# A minibinder against an Anaeramoeba G protein alpha subunit relative

The target is the guanine nucleotide-binding protein alpha-4 subunit-related protein of Anaeramoeba flamelloides.

Target sequence: MGCCCPKNKNKLVEEESLNSQKIDEEFEKAKKKLSQDVKILLLGGGESGKSTIFKQMRLIRDGEFYDEEIDRYRKLIRRKCITQMQILIKASTKLVIPLKKTEEAEELLKIKPSSTDWDEEIGNLILELWNDPGIQKTYEEKDKKFHLDDPANYFFDEIERISSDYYVPQNEDILRARTKTISIVEEELIVNGFKFTLIDVGGQRSERRKWIHSFDGVTSVIFVASLIGYDQTLREDNSVNRMLESLNLFRELFTRSWFKKSSIILFLNKKDLFQEKIQKVDLNVCFNEYTGGKNYEQALDFIQNQFIEVSGLGGNENRKLYPFATNAIDTSNIELVMIGVLDTILRKNFQTLY

Starting binder: STVEEKLRDLILLLEMLLEYAEKLSAPALANIIFYTDEMIKIVEKRGLPQDIYDSLVEKRDKLKRYYIKKIKEEKEKKKKKKK

The predicted pose of the binder on its target:
């Protein structure tokens, strides 16, 4: 064995690692130079999953959430477990589905979720009720005559963990927790070494004209619409279809003088749930002219074309609309954001050659 | 910055975009290819260094391969929809 000893192999690996590190440093310097003043505005309807995308991008930046955020999410998740089970109990009565755990149901209904401190007995009530055959039968009827937050079953299946005195929300728990943003929030993000500012304006629908002018200069706008909203109404206004509201908002934002120099990233959110729902509910319940039946690809294409048509963004020389079908909890969504951002930066920097 | 320095920065942007090429639509790829071709024309007109020209051609050729792949994939999708 006149072989090269292990030391030679280790030396080659060290040299390759050092060369890779030098290349990475050069790219990071270039990324910092090119990313000056990149701002991204996040918009969407209140039920779109917009806040989940914002939280996912925060998680990419920090790898975790802060301690006071953790305590806030712990309380929120536990409160949601109470409210969502109370909805199930009330729905079982309306649907005339008998429960075995009637005393537990009565006890849980007495709880005021926003003012009651969590204790282990509340968790036990929810566990007992989740295992009740009547509650399970009622749950199978969700989205027909009553609504639950998606995905309520995730939290109910995990109720023993959530009830523990030592419960610390996992990242998945926080991403799935439904939240409303009621103020304007700005966060600096570093994604693959590229720095930009993400701006979430929350659900300030009625004041849109007053504040939107402050953001006209952003690099990109992320607009989030839920694909599963075509047979649902807004919680705050049962007369308004969620899909049509998203289309109307998109039209208002992008047919006026706002965001003319920005790229528009359209997230058609909840694609996996949509793929399941379209098999049960035809898209024509929302769009009379739709003739594709229960075909996922035809329905998705139709919806995407509706957004393009109401905005006028997709057919012109300025190719600034980037539509994607997504799931908000998908860690790869940041890649889609980077596409729109990088293309916008490319166009702007190309123009400086002249 | 000089035109040469700006083109080197744009080459890095193209490389970063290529990392996401599988997720780019055919129209998006065509648009990026258009800008890359325009950059090549600028390099030729101004007689800029060969290494910039070679880098731009390399990026353009990679983008064109993704574009061709995407067009083939869209054609196969249309066949599936008809079935």
């Amino acid at each position: 064995m006149g072989c090269c000893c292990p030391k030679n192999k280790n030396k080659l690996v060290e040299e390759e690692s050092l060369n890779s590190q030098k290349i990475d440093e050069e790219f990071e310097k270039a990324k910092k130079k090119l990313s000056q003043d990149v701002k991204i505005l996040l918009l969407g309807g209140g039920e779109s999953g917009k806040s989940t995308i914002f939280k996912q991008m925060r998680l990419i930046r920090d790898g975790e959430f802060y301690d006071e955020e953790i305590d806030r999410y712990r309380k929120l998740i536990r409160r949601k477990c109470i409210t969502q089970m109370q909805i199930l109990i009330k729905a079982s009565t309306k649907l005339v589905i008998p429960l075995k755990k009637t005393e537990e149901a009565e006890e849980l209904l007495k709880i005021k979720p926003s003012s009651t401190d969590w204790d282990e007995e509340i968790g036990n009530l929810i566990l007992e009720l989740w295992n009740d055959p009547g509650i399970q039968k009622t749950y199978e009827e969700k989205d027909k005559k009553f609504h639950l937050d998606d995905p309520a079953n995730y939290f109910f299946d995990e109720i023993e963990r959530i009830s523990s005195d030592y419960y610390v929300p996992q990242n998945e728990d926080i991403l799935r927790a439904r939240t409303k943003t009621i103020s304007i929030v700005e966060e600096e993000l570093i994604v693959n070494g590229f720095k930009f500012t993400l701006i979430d304006v929350g659900g300030q629908r009625s004041e849109r004209r007053k504040w939107i002018h402050s953001f006209d200069g952003v690099t990109s706008v992320i607009f989030v619409a839920s694909l599963i909203g075509y047979d649902q109404t807004l919680r705050e206004d049962n007369s308004v279809n969620r899909m049509l509201e998203s289309l109307n908002l998109f039209r208002e934002l992008f047919t006026r003088s706002w965001f003319k120099k920005s790229s528009i990233i359209l997230f058609l959110n909840k694609k996996d749930l949509f793929q399941e729902k379209i098999q049960k509910v035809d898209l024509n319940v929302c769009f009379n002219e739709y003739t594709g039946g229960k075909n996922y690809e035809q329905a998705l294409d139709f919806i995407q074309n509706q957004f393009i048509e109401v905005s006028g963004l997709g057919g012109n020389e300025n190719r600034k609309l980037y539509p994607f079908a997504t799931n908000a909890i998908d860690t790869s969504n940041i890649e889609l954001v980077m596409i729109g951002v990088l293309d916008t930066i490319l166009r702007k920097n190309f123009q400086t050659l002249y | 910055s000089t035109v040469e320095e700006k083109l080197r920065d744009l080459i890095l942007l193209l490389e970063m975009l290529l990392e996401y090429a599988e997720k780019l639509s055919a129209p998006a790829l065509a648009n990026i290819i258009f800008y890359t071709d325009e950059m090549i024309k600028i390099v030729e007109k101004r007689g800029l260094p060969q290494d910039i020209y070679d880098s731009l051609v390399e990026k353009r050729d990679k983008l064109k391969r993704y574009y061709i792949k995407k067009i083939k994939e869209e054609k196969e999708k249309k066949k599936k929809k008809k079935k």

All structures and binding effects here are computed rather than measured, and may be mistaken.

## The two contact helices

Carrying P27→R, the binder forms a predicted interaction with the target that roughly matches that of the starting design. Neither proline nor arginine at this helix 2 position keeps a lasting contact with the target, which probably explains the indifference. The starting design is retained.

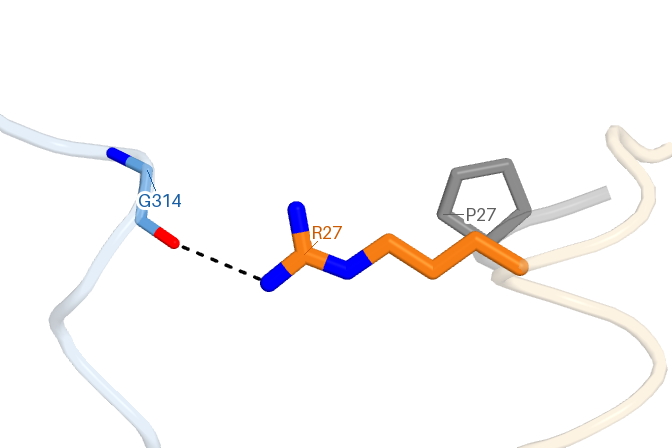
P27→R near target G314, with the old side chain in gray, the new one in orange and the target in blue. Each close-up shows one of several predicted models, with close polar atoms joined by dashes; the discussion ignores those that don't recur across predictions.

For the L12→E + Y20→W + I32→P mutant, the predicted strength of binding shrinks greatly. Beforehand, the binder's L12 in helix 1 rests on target F27 and A30, its Y20 hydrogen-bonds to target N192 and lies against E335, M338, I339 and L342, and its I32 meets target L346. The mutant cannot be placed reliably, so no new contacts explain the loss. Proline may disrupt helix 2, and glutamate suits a nonpolar patch poorly. The mutations are discarded.

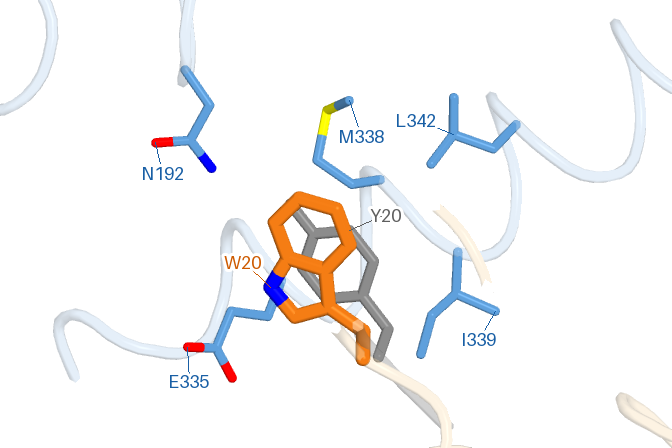
Y20→W, overlaid on the earlier pose, with target N192, E335, M338, I339 and L342.

Computed for Y35→M: tighter binding to the target. The helix 2 tyrosine lies against target R347 and F350. Methionine keeps both and also reaches target L346, although binder L10 lets go of that residue. A flexible, nonpolar chain probably fits this surface better than a rigid ring. This mutant becomes the best design so far.

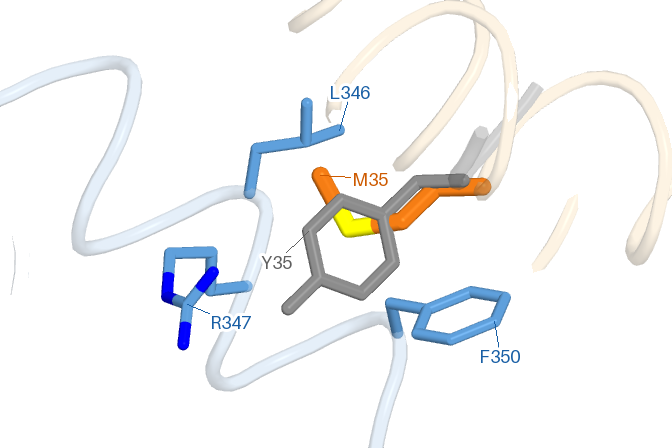
Y35→M with target L346, R347 and F350.

Carrying V3→I + L13→A + Y20→R, the binder forms a weaker predicted interaction than the best design so far, and it sits differently. Along helix 1, position 3 moves from the fringe of target L353 to F324 and L336. Position 13 gives up target L34, I345 and N349, and only grazes L346. Position 20 leaves its site around target N192 for L353 and Y354, hydrogen-bonding to the L353 backbone. Losing two large packing groups may unseat the helix, and the mutant is dropped.

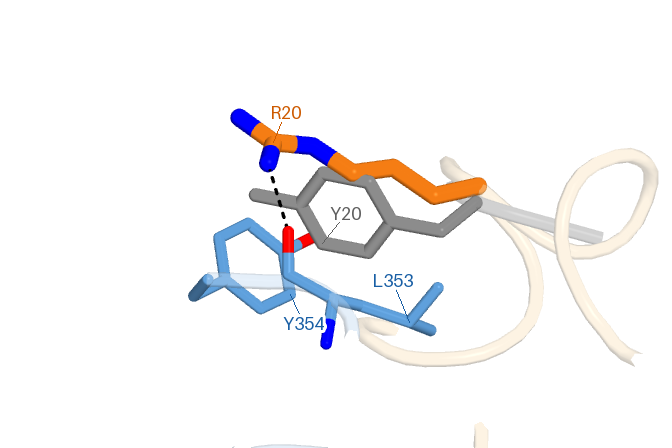
Y20→R with target L353 and Y354, the old binder overlaid on the new pose.

For the A28→I + M35→S + E38→V mutant, modelled binding weakens, again in a different pose. In helix 2, position 28 goes from brushing target Y322 to resting on N349 and T352, while position 38 trades target F350 for N192 and L342. Binder S35 only skims target L342, I345 and L346, and is plausibly too small and polar to replace methionine. None of these mutations is kept.

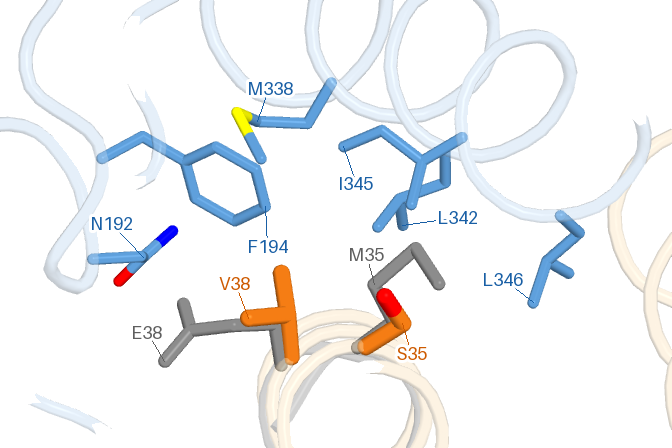
M35→S + E38→V with target N192, L342, I345 and L346, the old binder overlaid on the new pose.

## Along the target's terminal helices

Computed for L10→H + L12→W + I32→V: much weaker binding to the target. Position 10 in helix 1 exchanges packing against target N349, F350 and L353 for contact with L346 and a hydrogen bond to N349. Position 12 shifts from target A30 to K33 and F194. The shorter binder V32 loses target L346 and hardly reaches D343. Binder L7 and L13 also lose contacts, suggesting a widely disturbed nonpolar face. The mutant is set aside.

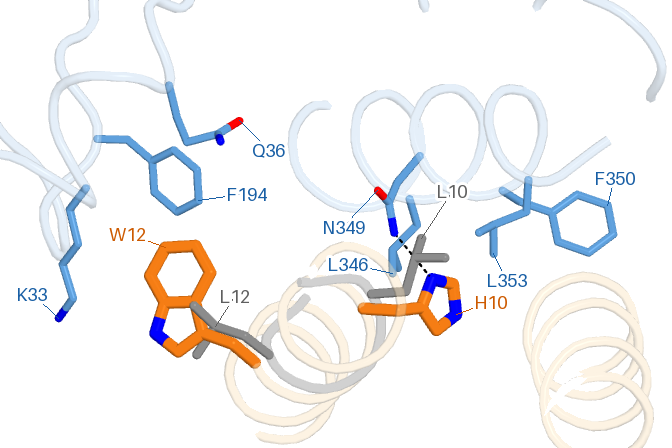
L10→H + L12→W with target K33, F194, L346, N349, F350 and L353.

Carrying L10→S + N31→D + Y53→R, the binder is predicted to bind about as well as the best design so far, which stays. Serine gives up most of the leucine's packing, and binder K6 loses its hydrogen bond to the target T352 backbone. In return, binder D31 in helix 2 forms a salt bridge with target K320, which asparagine only brushes, and binder M39 reaches target L353. Position 53 in helix 3 has no stable contact either way. Gains and losses may cancel, or each may be small.

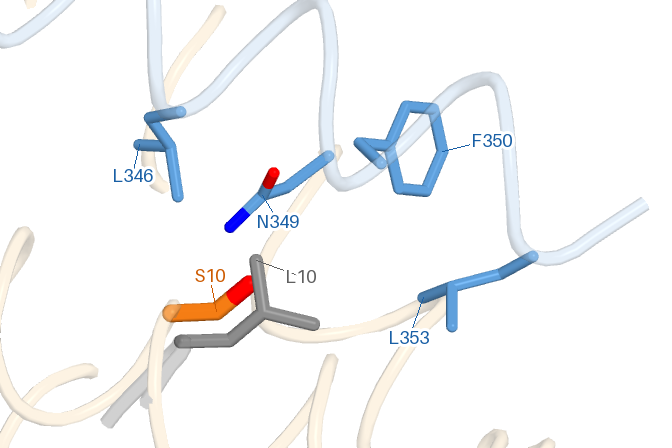
L10→S with target L346, N349, F350 and L353.

For the L7→F + E15→L + I32→V mutant, expected binding strength falls sharply. Beforehand, binder L7 touches target L353, binder E15 has no regular partner, and binder I32 meets target L346. No dependable pose emerges to explain the result, and the mutant is dropped. The recurrence of I32→V in a large loss casts suspicion on it, without isolating it.

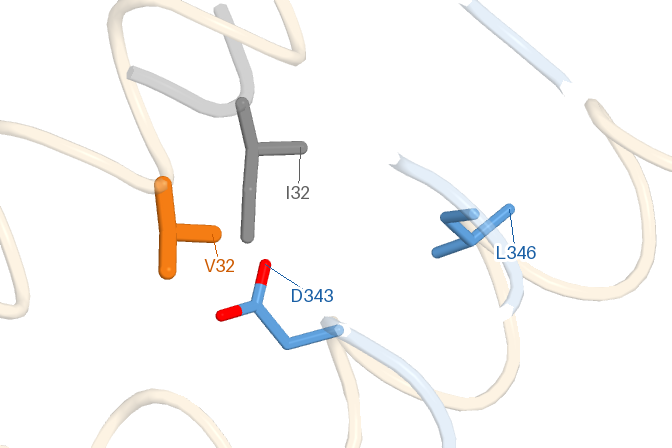
I32→V with target D343 and L346.

Computed for L12→F + L24→I + N31→E: tighter binding to the target. Where leucine touches only target A30, binder F12 spreads across target F27, A30, K31, L34 and F194. Loop position 24 stays on target I339. Binder E31 turns glancing contacts with target K320 and R347 into salt bridges. An aromatic ring on a largely nonpolar patch and an acid beside basic residues are both plausible contributors. All three mutations are carried forward.

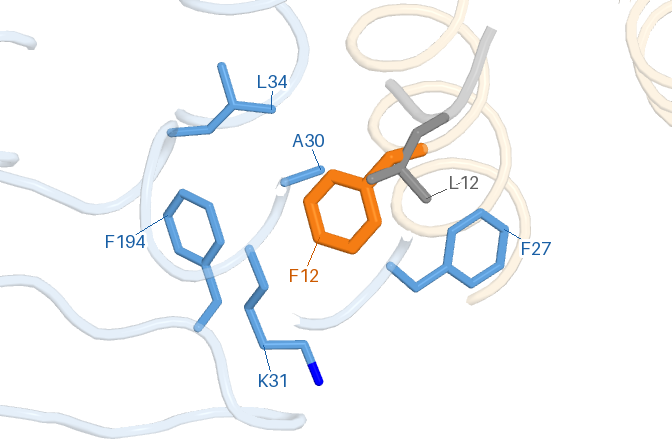
L12→F with target F27, A30, K31, L34 and F194.

## The nonpolar centre and its rim

Carrying L17→Q + Y53→R + K81→I, the binder forms a far weaker predicted interaction than the best design so far. Binder L17 in helix 1 lies against target L342 and L346. In an altered pose, glutamine instead hydrogen-bonds to the target L346 backbone and touches F350. In helix 3, position 81 loses its salt bridge with target E297, and position 53 remains unengaged. A polar amide in the nonpolar centre is a likely cost, as is the lost charge pair. The mutations are discarded.

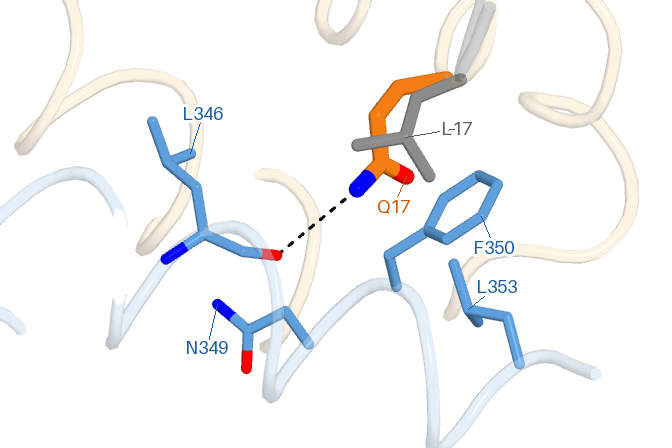
L17→Q with target L346, N349, F350 and L353, the old binder overlaid on the new pose.

For the R8→Y + E15→D + A28→L mutant, the predicted strength of binding grows. At position 8 in helix 1, arginine scarcely meets target E26, whereas tyrosine lies against K22 and E26 and hydrogen-bonds to K22. Position 15 stays on target F27. Binder L28 settles on target Y322, where alanine has no lasting contact. The gain may come from extending the interface with both helices, and this mutant becomes the best design so far.

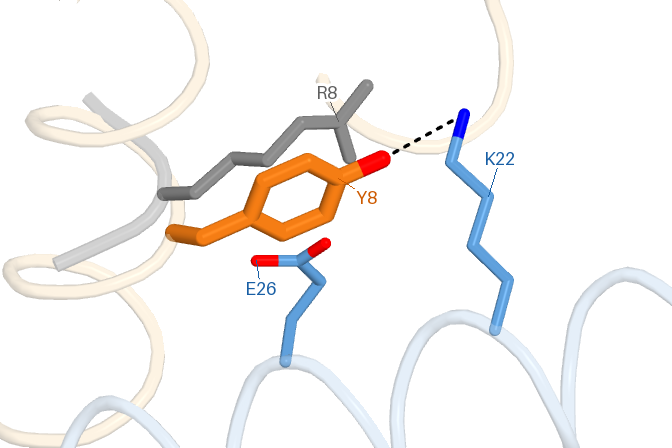
R8→Y with target K22 and E26.

Computed for K6→R + F12→N + E31→D: weaker binding to the target. Binder R6 preserves the lysine's contacts with target T352 and L353, and binder D31 keeps both salt bridges, though it no longer packs against target R347. Binder N12, however, merely grazes target F27, A30 and L34. Loss of the ring seems the likeliest cause, despite new hydrogen bonds from binder E19 and K23. The mutant is not kept.

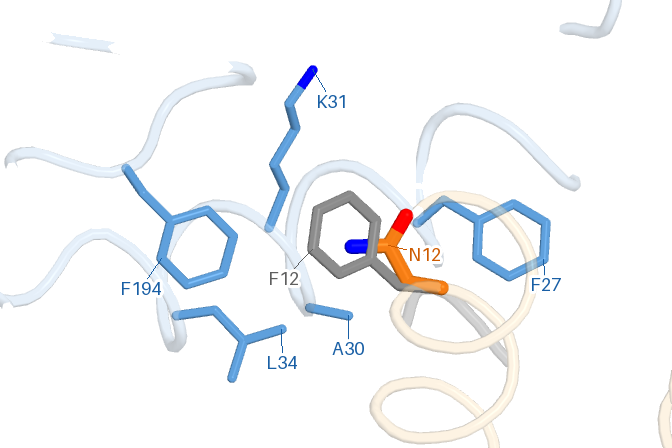
F12→N with target F27, A30, K31, L34 and F194.

Carrying L10→S alone, the binder forms a modelled interaction about equal to that of the best design so far. Packing against target L346, N349, F350 and L353 gives way to a hydrogen bond with N349, and binder I32 loses target L346. Meanwhile, the backbone of binder K6 bonds to target N349 and binder M39 reaches target L353, which may compensate. A residue with many contacts can thus be replaceable. With no gain, leucine stays.

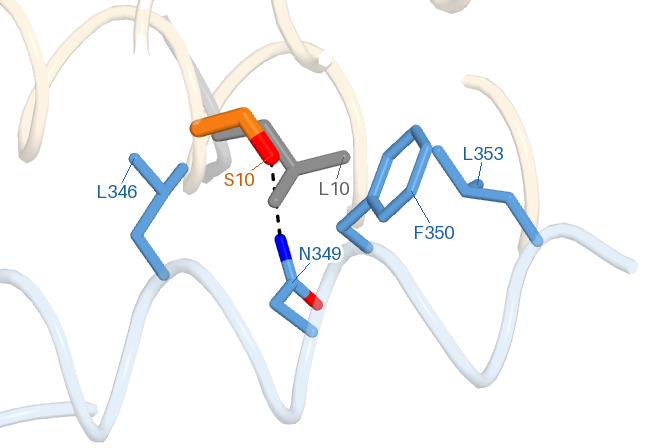
L10→S with target L346, N349, F350 and L353.

For the L10→F + L13→A + E38→R mutant, computed binding strength declines. Binder F10 retains only target L346 and F350, binder A13 loses target L34, and binder R38 adds target Y354 to its contact with F350. The hydrogen bond from binder K6 disappears, and binder F12 and D15 leave target F27. Adding bulk at one turn of helix 1 and removing it at the next may spoil its fit. The mutant is dropped.

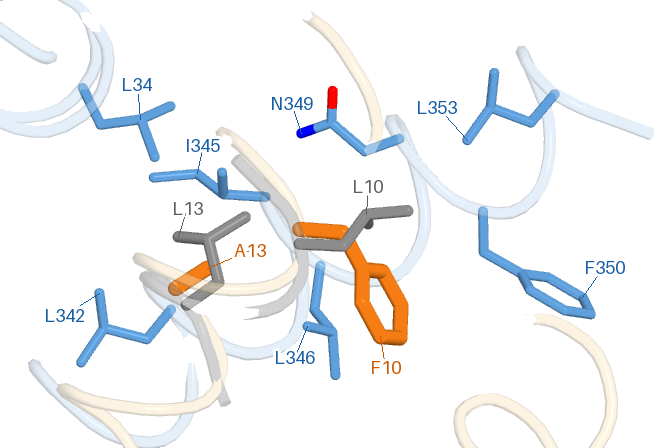
L10→F + L13→A with target L34, I345, L346, N349, F350 and L353.

## The whole interface

The best design overall carries R8→Y + L12→F + E15→D + L24→I + A28→L + N31→E + Y35→M, and is predicted to bind far better than the starting design.

Final binder: STVEEKLYDLIFLLDMLLEYAEKISAPLLAEIIFMTDEMIKIVEKRGLPQDIYDSLVEKRDKLKRYYIKKIKEEKEKKKKKKK

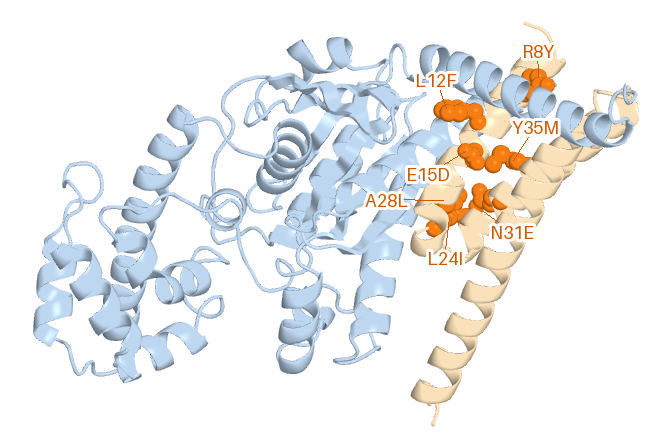
The final complex, with the target in pale blue, the binder in pale orange and the mutated side chains as orange spheres.

The predictions favor a nonpolar face, built from binder L13, M16, L17, I32 and M35, against the target's last helix around L342, L346 and F350. Methionine at 35 is the only gain traced to a single mutation. Beside this face, they favor phenylalanine at 12 on the target's F27, L34 and F194 patch, and a retained tyrosine at 20 by target N192. At the rim, the favored combinations supply glutamate at 31 for target K320 and R347, tyrosine at 8 for target K22 and E26, and leucine at 28 for target Y322. Binder position 10 tolerates serine, and position 27 tolerates arginine.

The predictions disfavor mutants with polar residues or tryptophan at binder position 12, alanine at 13, glutamine at 17, tryptophan or arginine at 20, valine or proline at 32, or serine at 35. Each of these warnings is an inference from mutations made together.